# Mutating a minibinder against a glutathione-specific gamma-glutamylcyclotransferase

The binder covers a largely helical surface near the C-terminus of its target, a glutathione-specific gamma-glutamylcyclotransferase from Pseudomonadota. This surface comprises one face of a helix, the loop leading into it and parts of a neighbouring helix and strand. All structures and binding outcomes here are computational predictions, not measurements.

Target sequence: MTWIFGYGSLIWDPSFAYRDARPACLHGWRRRFWQGSPDHRGIPTAPGRVVTLVEDEAAACWGIAFNVSGSDTNRIFDALDARESGGYVRMSVDIEFADDTCIRATTYLALPDNDNFLGPASTSQIAAQIRECAGRSGHNVDYVLRLASALRDFDVFDEEVHGLEACLKALSDGQ

Starting binder, 73 residues: SVAEDLSDLLEFLAKFLKKGRTEYIDSIPELLEIYYDLTIENIDKMTEEEVEKLMEQIAYVKELIEELKEAQQ

In silico complex, binder last:
């Protein structure tokens, strides 16, 4: 069995066939909009913000674990390596389902030393940046709103994602 | 509207908490502070009735959180 853990755009757009998809939790990591997107959600001189994982022993990150066929594994990971080439690397992690079953999965992580890492900023600063950025995959606002909606669909609340959603909606409605 | 958007988000939180789900509860207090701050920051764009409704919804979500924490003890 091969499991892929998605905590960002893979949740709503895995782009690969899978046999099962289940909510899963990665303990000791926190989802943060600290990775830059100079192409898909922004441009090189005005990069967008997308998610990565940062270590935090007190935190947990909920996402989707996808079960894929062993015969598809090499093709899927080759495609994901290309898709995630903007600073992400493969990482093996232990994830936990809601029934406390633990499995080993592969995820993609943008480490702090990658060239596109933007690092910490306040929720309001990140929201202001996201509001002004668009790239070849669409507006950075759309990335946040899709992630927020997808998390709600499997009953997950994430402070950063849903806080950003509220900030972005408030900025838009202020017009 | 900001009031309508915030009310919808608070209603979804209340529905979630009424299911008795505790596995995702740790993020909700911080999120609720963000919703409260947005209400205050945008109060001039709201009617008195809209503000009152949002404050009641926030209080209700806080109550549901406390009930779930009590049940875990």
């Amino acid at each position: 069995m091969t499991w892929i853990f998605g905590y960002g755009s893979l949740i709503w757009d895995p782009s690969f066939a899978y046999r099962d998809a289940r909510p899963a939790c990665l303990h000791g990591w926190r989802r943060r909009f600290w990775q830059g997107s100079p192409d898909h959600r922004g441009i090189p001189t005005a990069p967008g913000r997308v998610v990565t994982l940062v270590e935090d022993e007190a935190a947990a990150c909920w996402g989707i674990a996808f079960n894929v066929s062993g015969s598809d594994t090499n093709r899927i990971f080759d495609a994901l390596d290309a898709r995630e080439s903007g600073g992400y690397v493969r990482m093996s992690v232990d994830i936990e389902f809601a029934d406390d079953t633990c499995i080993r999965a592969t995820t993609y992580l943008a480490l702090p030393d990658n060239d596109n890492f933007l690092g910490p900023a306040s929720t309001s600063q990140i929201a202001a940046q996201i509001r002004e950025c668009a790239g070849r995959s669409g507006h950075n606002v759309d990335y946040v709103l899709r992630l927020a909606s997808a998390l709600r669909d499997f009953d997950v609340f994430d402070e950063e994602v849903h806080g950003l959603e509220a900030c972005l909606k408030a900025l838009s409605d202020g017009q | 509207s900001v009031a309508e958007d915030l009310s919808d988000l608070l209603e979804f939180l209340a529905k979630f908490l009424k299911k008795g789900r505790t596995e995702y509860i740790d993020s909700i207090p911080e999120l609720l502070e963000i919703y409260y701050d947005l209400t205050i920051e945008n109060i001039d764009k709201m009617t008195e009735e809209e503000v009152e409704k949002l404050m009641e919804q926030i209080a209700y979500v806080k109550e549901l959180i406390e009930e779930l924490k009590e049940a875990q003890q």

Initially, the binder's first two helices form most of the interface. Phe12, Leu13, Phe16 and Leu31 gather around the target's Phe157, while Lys19 and Arg21 form salt bridges with its Asp155. The binder's Leu9, Ile34, Tyr35 and Leu38 lie along the target helix bearing Gly163, Ala166 and Cys167. Each step mutates the incumbent, meaning the best design so far, and is compared with it. Mutations are always in the binder.

## Step 1: Leu6 to Trp and Tyr24 to Ala

With Leu6 changed to Trp and Tyr24 to Ala, the design ranks worse and is dropped. In the incumbent, Leu6 of helix 1 only grazes the target's Ala166, whereas Tyr24 of helix 2 rests against its Trp62, Asp155 and Val156. The variant cannot be placed reliably, so its contacts are unknown. Either the lost ring or the added bulk could be responsible.

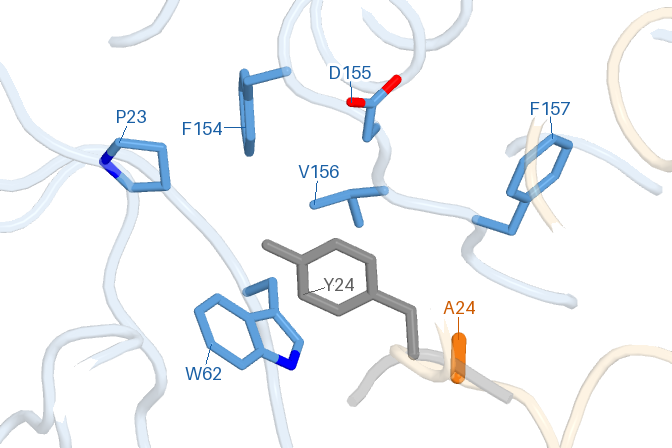
Tyr24 to Ala, overlaid on the incumbent's pose near Trp62, Asp155 and Val156, with the old side chain gray, the new one orange and target residues blue. Dashes in these pictures mark polar contacts in a single prediction; the description keeps to bonds found in a majority of the models.

## Step 2: Leu13 to Met and Ile34 to Asn

Changing Leu13 to Met and Ile34 to Asn decreases predicted affinity, and neither is kept. Leu13 originally contacts the target's Phe157, and Ile34 covers its Gly163. No dependable pose emerges for the variant. Glycine leaves the helix backbone exposed, and polar Asn may cover it less well than Ile, although the effect of Met13 cannot be separated out.

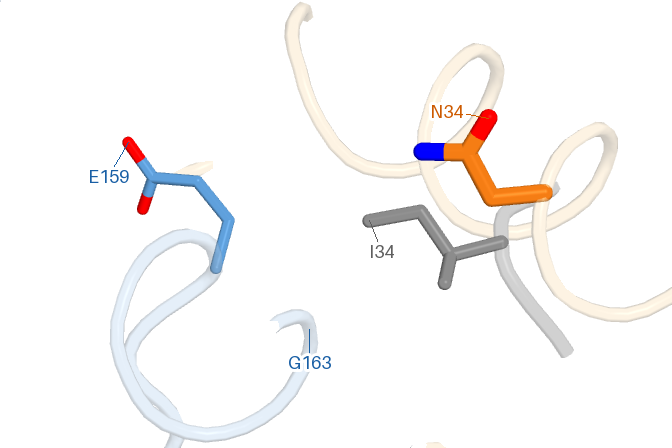
Ile34 to Asn, beside the target's Glu159 and Gly163.

## Step 3: Phe16 to Met and Tyr35 to Ala

The pairing of Phe16 to Met with Tyr35 to Ala is far inferior by the score and is discarded. It removes two aromatic rings, one from helix 1 against the target's Asp155 and Phe157, the other from helix 2 against its Ala166. The resulting pose is uncertain. Weakening both the loop contact and the helix contact at once plausibly explains the size of the loss.

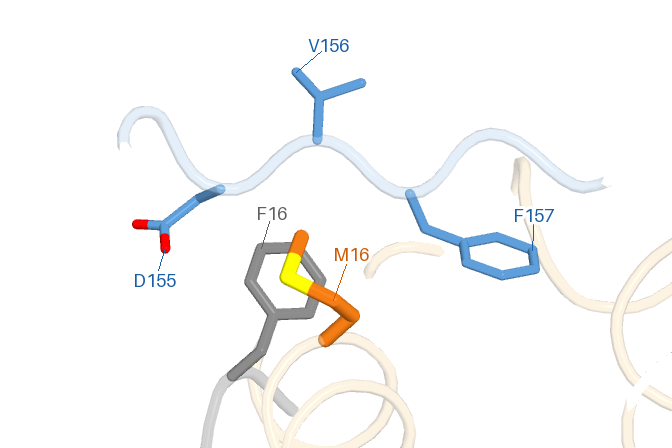
Phe16 to Met, with the target's Asp155, Val156 and Phe157.

## Step 4: Asn42 to Tyr and Lys45 to Phe

Replacing Asn42 with Tyr and Lys45 with Phe leaves the ranking about level, so the incumbent stays. Asn42, in helix 2, and Lys45, in the following loop, only brush the target's Ala170 and Gly174, respectively. Tyr42 now lies against Ala170, Leu171 and Gly174, and Phe45 against Gly174. Extra contact at this edge, near the target's chain end, appears to be worth little.

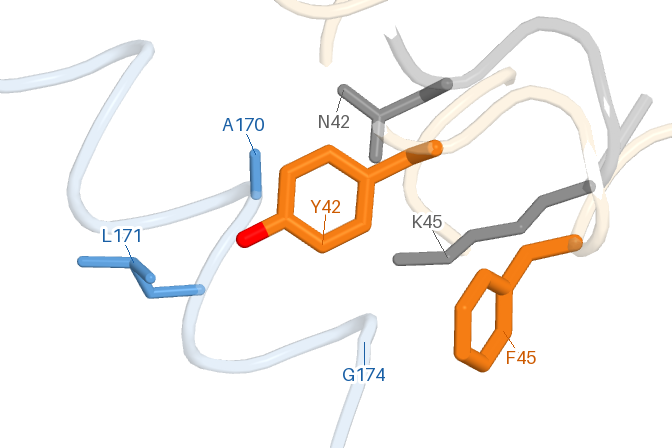
Asn42 to Tyr and Lys45 to Phe, near the target's Ala170, Leu171 and Gly174.

## Step 5: Ile34 to Tyr

Predicted affinity decreases sharply when Ile34 alone becomes Tyr, and the mutation is rejected. Ile34 sits directly over the target's Gly163, and with Tyr the binder has no trustworthy placement. Helices can approach closely at a glycine, so a long, rigid ring may hold them apart. Together with the Asn variant, this suggests a preference for a moderately sized aliphatic side chain.

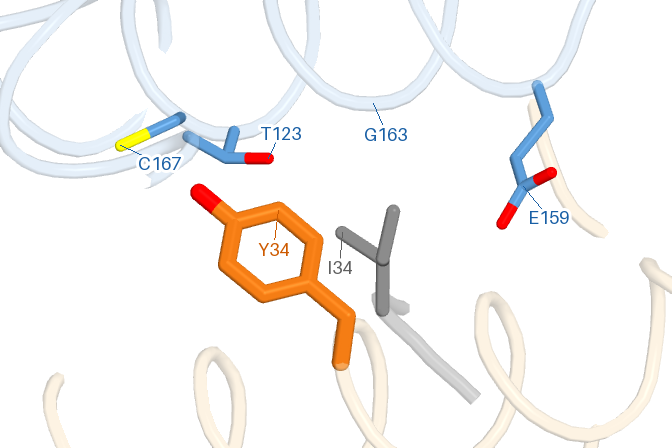
Ile34 to Tyr, among the target's Thr123, Glu159, Gly163 and Cys167.

## Step 6: Phe16 to Arg and Glu30 to Tyr

The variant combining Phe16 to Arg and Glu30 to Tyr ranks far worse and is set aside. In the incumbent, Phe16 meets the target's Asp155 and Phe157, and Glu30 of helix 2 lies against the like-charged Glu159. Arg might pair with Asp155 and Tyr would remove a repulsion, yet no convincing complex forms in the model. Loss of the Phe16 ring is a plausible cause, but it is not isolated.

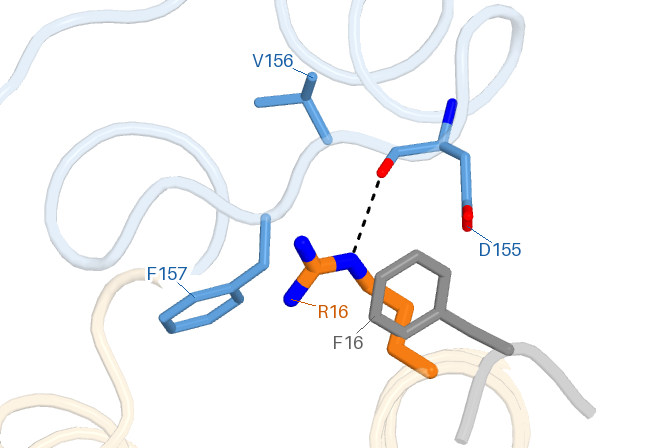
Phe16 to Arg, beside the target's Asp155, Val156 and Phe157.

## Step 7: Phe16 to Tyr and Tyr24 to His

Phe16 to Tyr, together with Tyr24 to His, gives a design that is inferior by the score and is not retained. Both original residues touch the target loop around Asp155, and the variant's position is unresolved. The replacements are still aromatic but more polar, which may suit the neighbouring Trp62, Val156 and Phe157 of the target poorly.

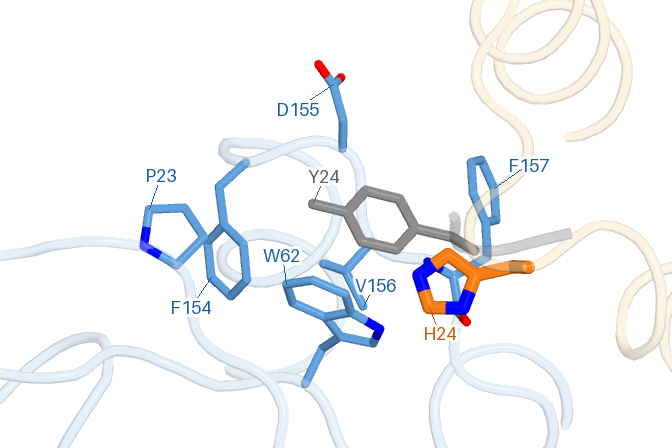
Tyr24 to His, superimposed on the incumbent's pose near the target's Trp62, Asp155, Val156 and Phe157.

## Step 8: Glu30 to Met and Leu38 to Phe

Mutating Glu30 to Met and Leu38 to Phe causes a large decrease in predicted affinity, and the incumbent stands. Met removes the charge facing the target's Glu159, while Phe replaces a leucine fitted against its Ala166 and Cys167. The model offers no reliable arrangement. A ring may be too bulky between these helices, though Met30 could also contribute.

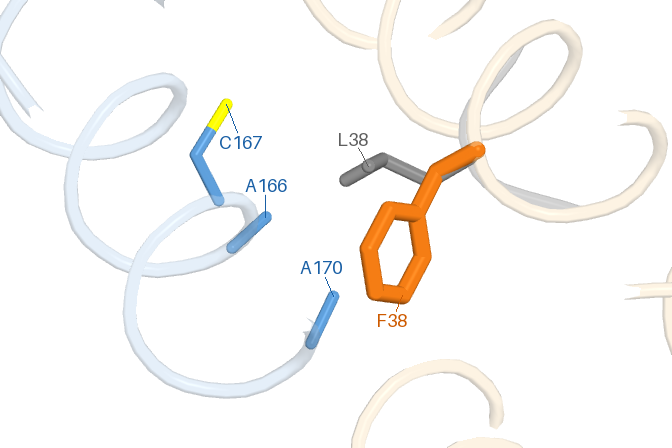
Leu38 to Phe, overlaid on the incumbent's pose beside the target's Ala166, Cys167 and Ala170.

## Step 9: Leu31 to Val

With Leu31 changed to Val, the design ranks better and becomes the incumbent. Leu31, in helix 2, contacts the target's Phe157 and His162; Val31 keeps Phe157 and exchanges His162 for Glu159. Elsewhere, Phe16 reaches the target's Val156, Ile34 reaches its Thr123, and Tyr35 forms a hydrogen bond to its His162 backbone. Three interactions lapse: the Arg21 salt bridge to Asp155, Tyr24 against Val156, and Glu30 against Glu159. These dispersed changes suggest that the shorter side chain lets the binder settle into a better fit.

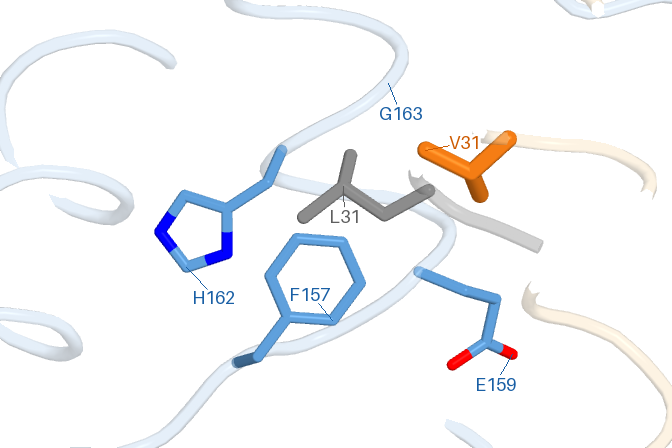
Leu31 to Val, with the target's Phe157, Glu159, His162 and Gly163.

## Step 10: Phe12 to Tyr and Glu30 to Arg

Predicted affinity increases when Phe12 becomes Tyr and Glu30 becomes Arg, and both are carried forward. Glu30 has no persistent target contact at this stage, whereas Arg30 lies along Glu159 and forms a salt bridge with it. In helix 1, Phe12 touches the target's Arg152, Asp155, Val156 and Phe157, but Tyr12 retains only Arg152. Phe16 also loses Val156, and the Tyr35 hydrogen bond disappears. The new charge pair is an attractive explanation for the gain, but neither mutation is tested alone.

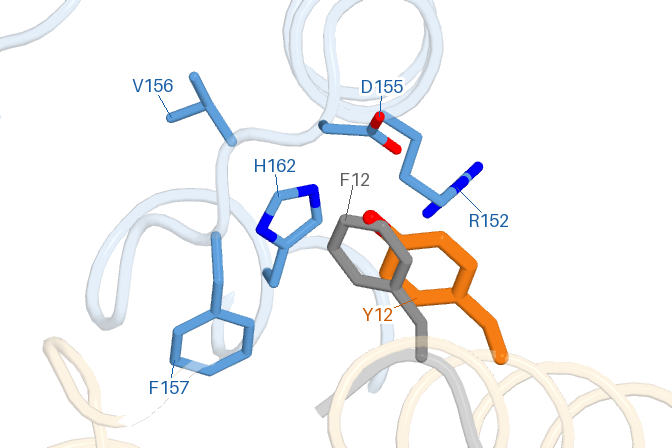
Phe12 to Tyr, near the target's Arg152, Asp155, Val156 and Phe157.

## Step 11: Ile28 to Val

Shortening Ile28 to Val makes the design inferior by the score, so Ile stays. Both side chains contact the target's Phe157 from helix 2, and the only new contact is a distant one between the binder's Lys45 and the target's Gly174. The contacts do not account for the decline.

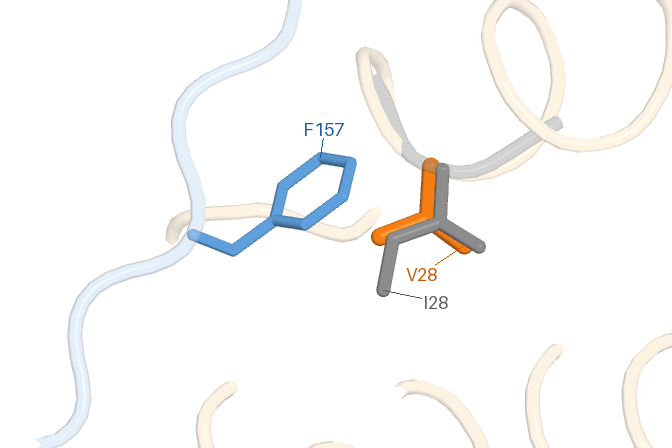
Ile28 to Val, next to the target's Phe157.

## Step 12: Tyr24 to Phe and Pro29 to Ala

The design carrying Tyr24 to Phe and Pro29 to Ala is superior by the score and takes over as the incumbent. Tyr24 by now touches only the target's Phe157, while Phe24 reaches Trp62 and Val156 as well. The binder's Ser27 also comes against Phe157. Neither Pro29 nor Ala29 engages the target consistently. Losing the hydroxyl may let the ring sit better among nonpolar residues, and replacing proline may steady helix 2, so the credit cannot be assigned.

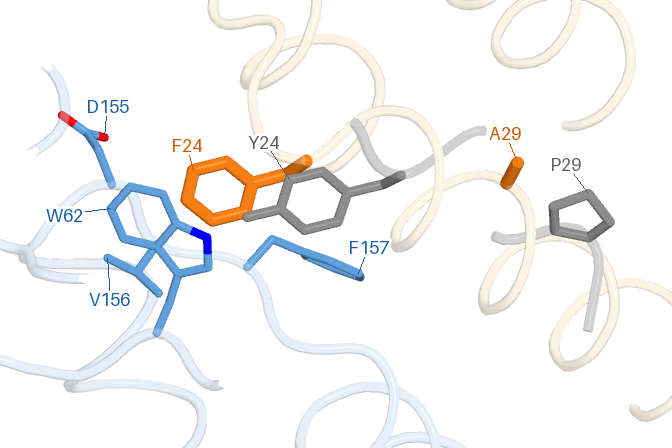
Tyr24 to Phe and Pro29 to Ala, with the target's Trp62, Val156 and Phe157.

## Step 13: Ser1 to Gln and Leu9 to Phe

After Ser1 is changed to Gln and Leu9 to Phe, the design ranks much worse and is abandoned. The terminal Ser1 has only a glancing contact with the target's Asp173, and Gln1 has no lasting one. Leu9 rests on the target's Ala166, but Phe9 lies against Phe157 and His162 instead. The ring may leave a snug site to crowd an occupied one, making it the likelier cause.

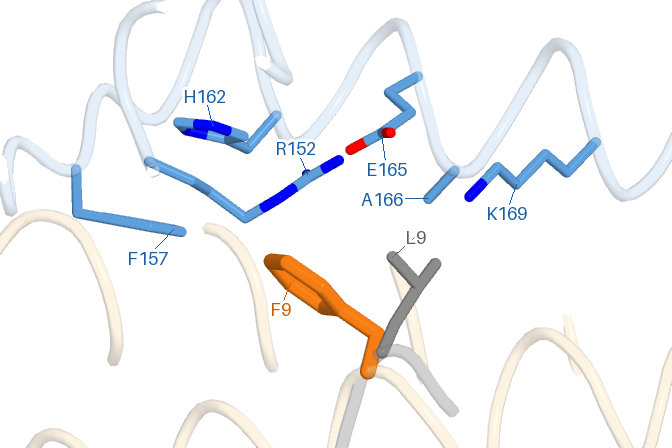
Leu9 to Phe, among the target's Phe157, His162 and Ala166.

## Step 14: Ser27 to Asp

Predicted affinity is essentially unchanged by Ser27 to Asp, which is not adopted. Asp27 preserves the serine's contact with the target's Phe157 and adds one with Glu159. It also brings two negative charges together, which may cancel any benefit.

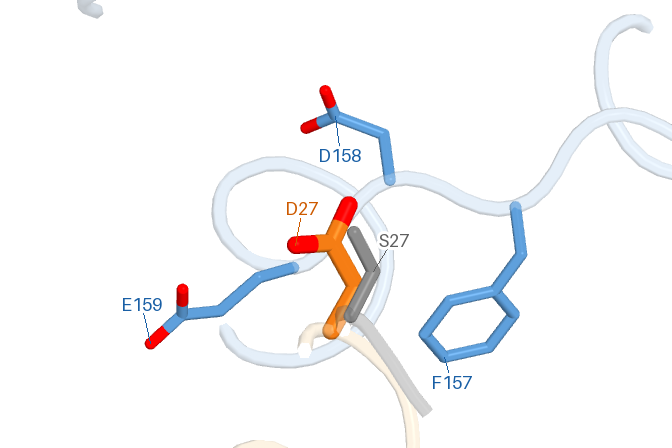
Ser27 to Asp, beside the target's Phe157, Asp158 and Glu159.

## Step 15: Leu13 to Ser and Ile28 to Val

Combining Leu13 to Ser with Ile28 to Val increases predicted affinity, and this variant becomes the incumbent. Ser13 largely gives up the leucine's contact with the target's Phe157, while Val28 maintains that of the isoleucine. Around them, Tyr12 gains Phe157, Phe16 regains Val156 and Val31 gains His162. Less bulk near Phe157 may allow these neighbours to close in. Because Val28 alone ranks worse in step 11, the gain probably depends on Ser13 or on the intervening mutations at positions 24 and 29.

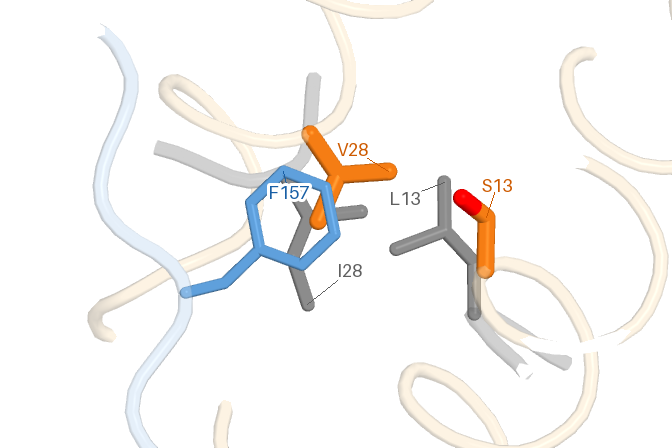
Ile28 to Val and Leu13 to Ser, around the target's Phe157.

## Step 16: Ser27 to Asp

On the new incumbent, Ser27 to Asp again ranks about the same, and Ser remains. Where the serine touches only the target's Phe157, Asp27 also contacts Asp158 and Glu159 and accepts a hydrogen bond from the Glu159 backbone. However, both added neighbours are acidic, and the binder's Arg30 now approaches the target's own Arg30. These repulsions may offset the added interactions.

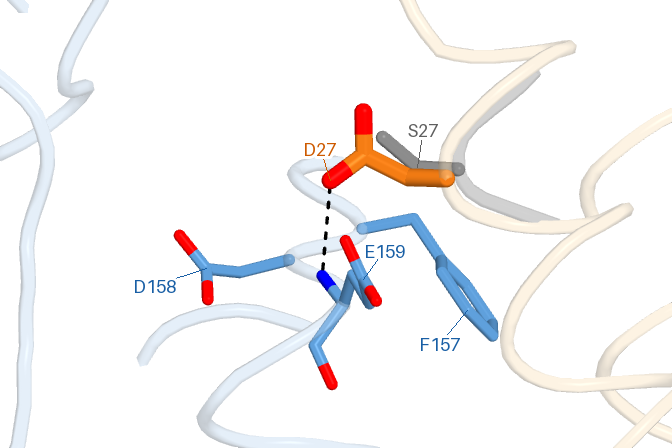
Ser27 to Asp, with the target's Phe157, Asp158 and Glu159.

## Step 17: Leu38 to Tyr and Lys45 to Glu

Leu38 to Tyr with Lys45 to Glu is far inferior by the score, leaving the incumbent in place. Leu38 spans the target's Ala166, Cys167 and Ala170, whereas Tyr38 loses Ala166. Position 45 makes no sustained contact as either Lys or Glu, and a new backbone hydrogen bond between the binder's Ser1 and the target's Asp173 does not compensate. As in step 8, a ring at position 38 accompanies a large loss, suggesting a poor fit, although both variants carry a second mutation.

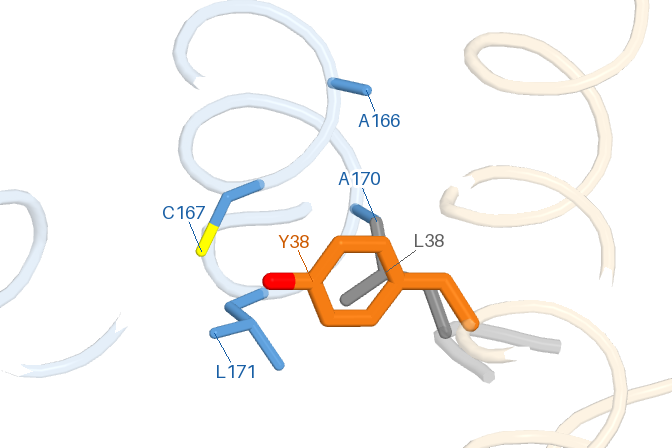
Leu38 to Tyr, against the target's Ala166, Cys167, Ala170 and Leu171.

## The resulting design

The best design overall is that of step 15, which ranks far better than the start and has a confidently predicted interface. It carries Phe12 to Tyr, Leu13 to Ser, Tyr24 to Phe, Ile28 to Val, Pro29 to Ala, Glu30 to Arg and Leu31 to Val.

Final sequence: SVAEDLSDLLEYSAKFLKKGRTEFIDSVARVLEIYYDLTIENIDKMTEEEVEKLMEQIAYVKELIEELKEAQQ

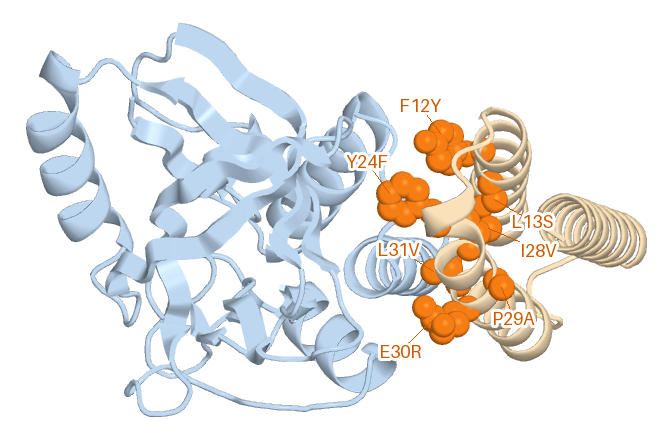
The whole final complex, with the target pale blue, the binder pale orange and side chains that differ from the start as orange spheres.

## What the target wants from a binder

The predictions favor a close-fitting enclosure of the target's Phe157, built from the binder's aromatic Tyr12, Phe16 and Phe24 and its compact Ser27, Val28 and Val31. Phe24 extends this cluster to the target's Trp62 and Val156. Val at position 31 is the one improvement traced to a single mutation, and Val28 is favored only in a later design that also has Ser13. Every variant replacing Phe16 ranks worse, though each has a second mutation.

Along the target's Gly163, Ala166, Cys167 and Ala170, the predictions favor aliphatic side chains at binder positions 9, 34 and 38, alongside the existing Tyr35. At the acidic rim they favor basic partners: Arg30 pairs with the target's Glu159, Lys19 pairs with its Asp155, and Arg21 hydrogen bonds to the Asp155 backbone.

The mutations to avoid, on this computed evidence, are aromatic rings at positions 9, 34 and 38 and, more tentatively, smaller or more polar residues at 16 and 24. Asp at position 27 and rings at the peripheral positions 42 and 45 add contacts without increasing predicted affinity.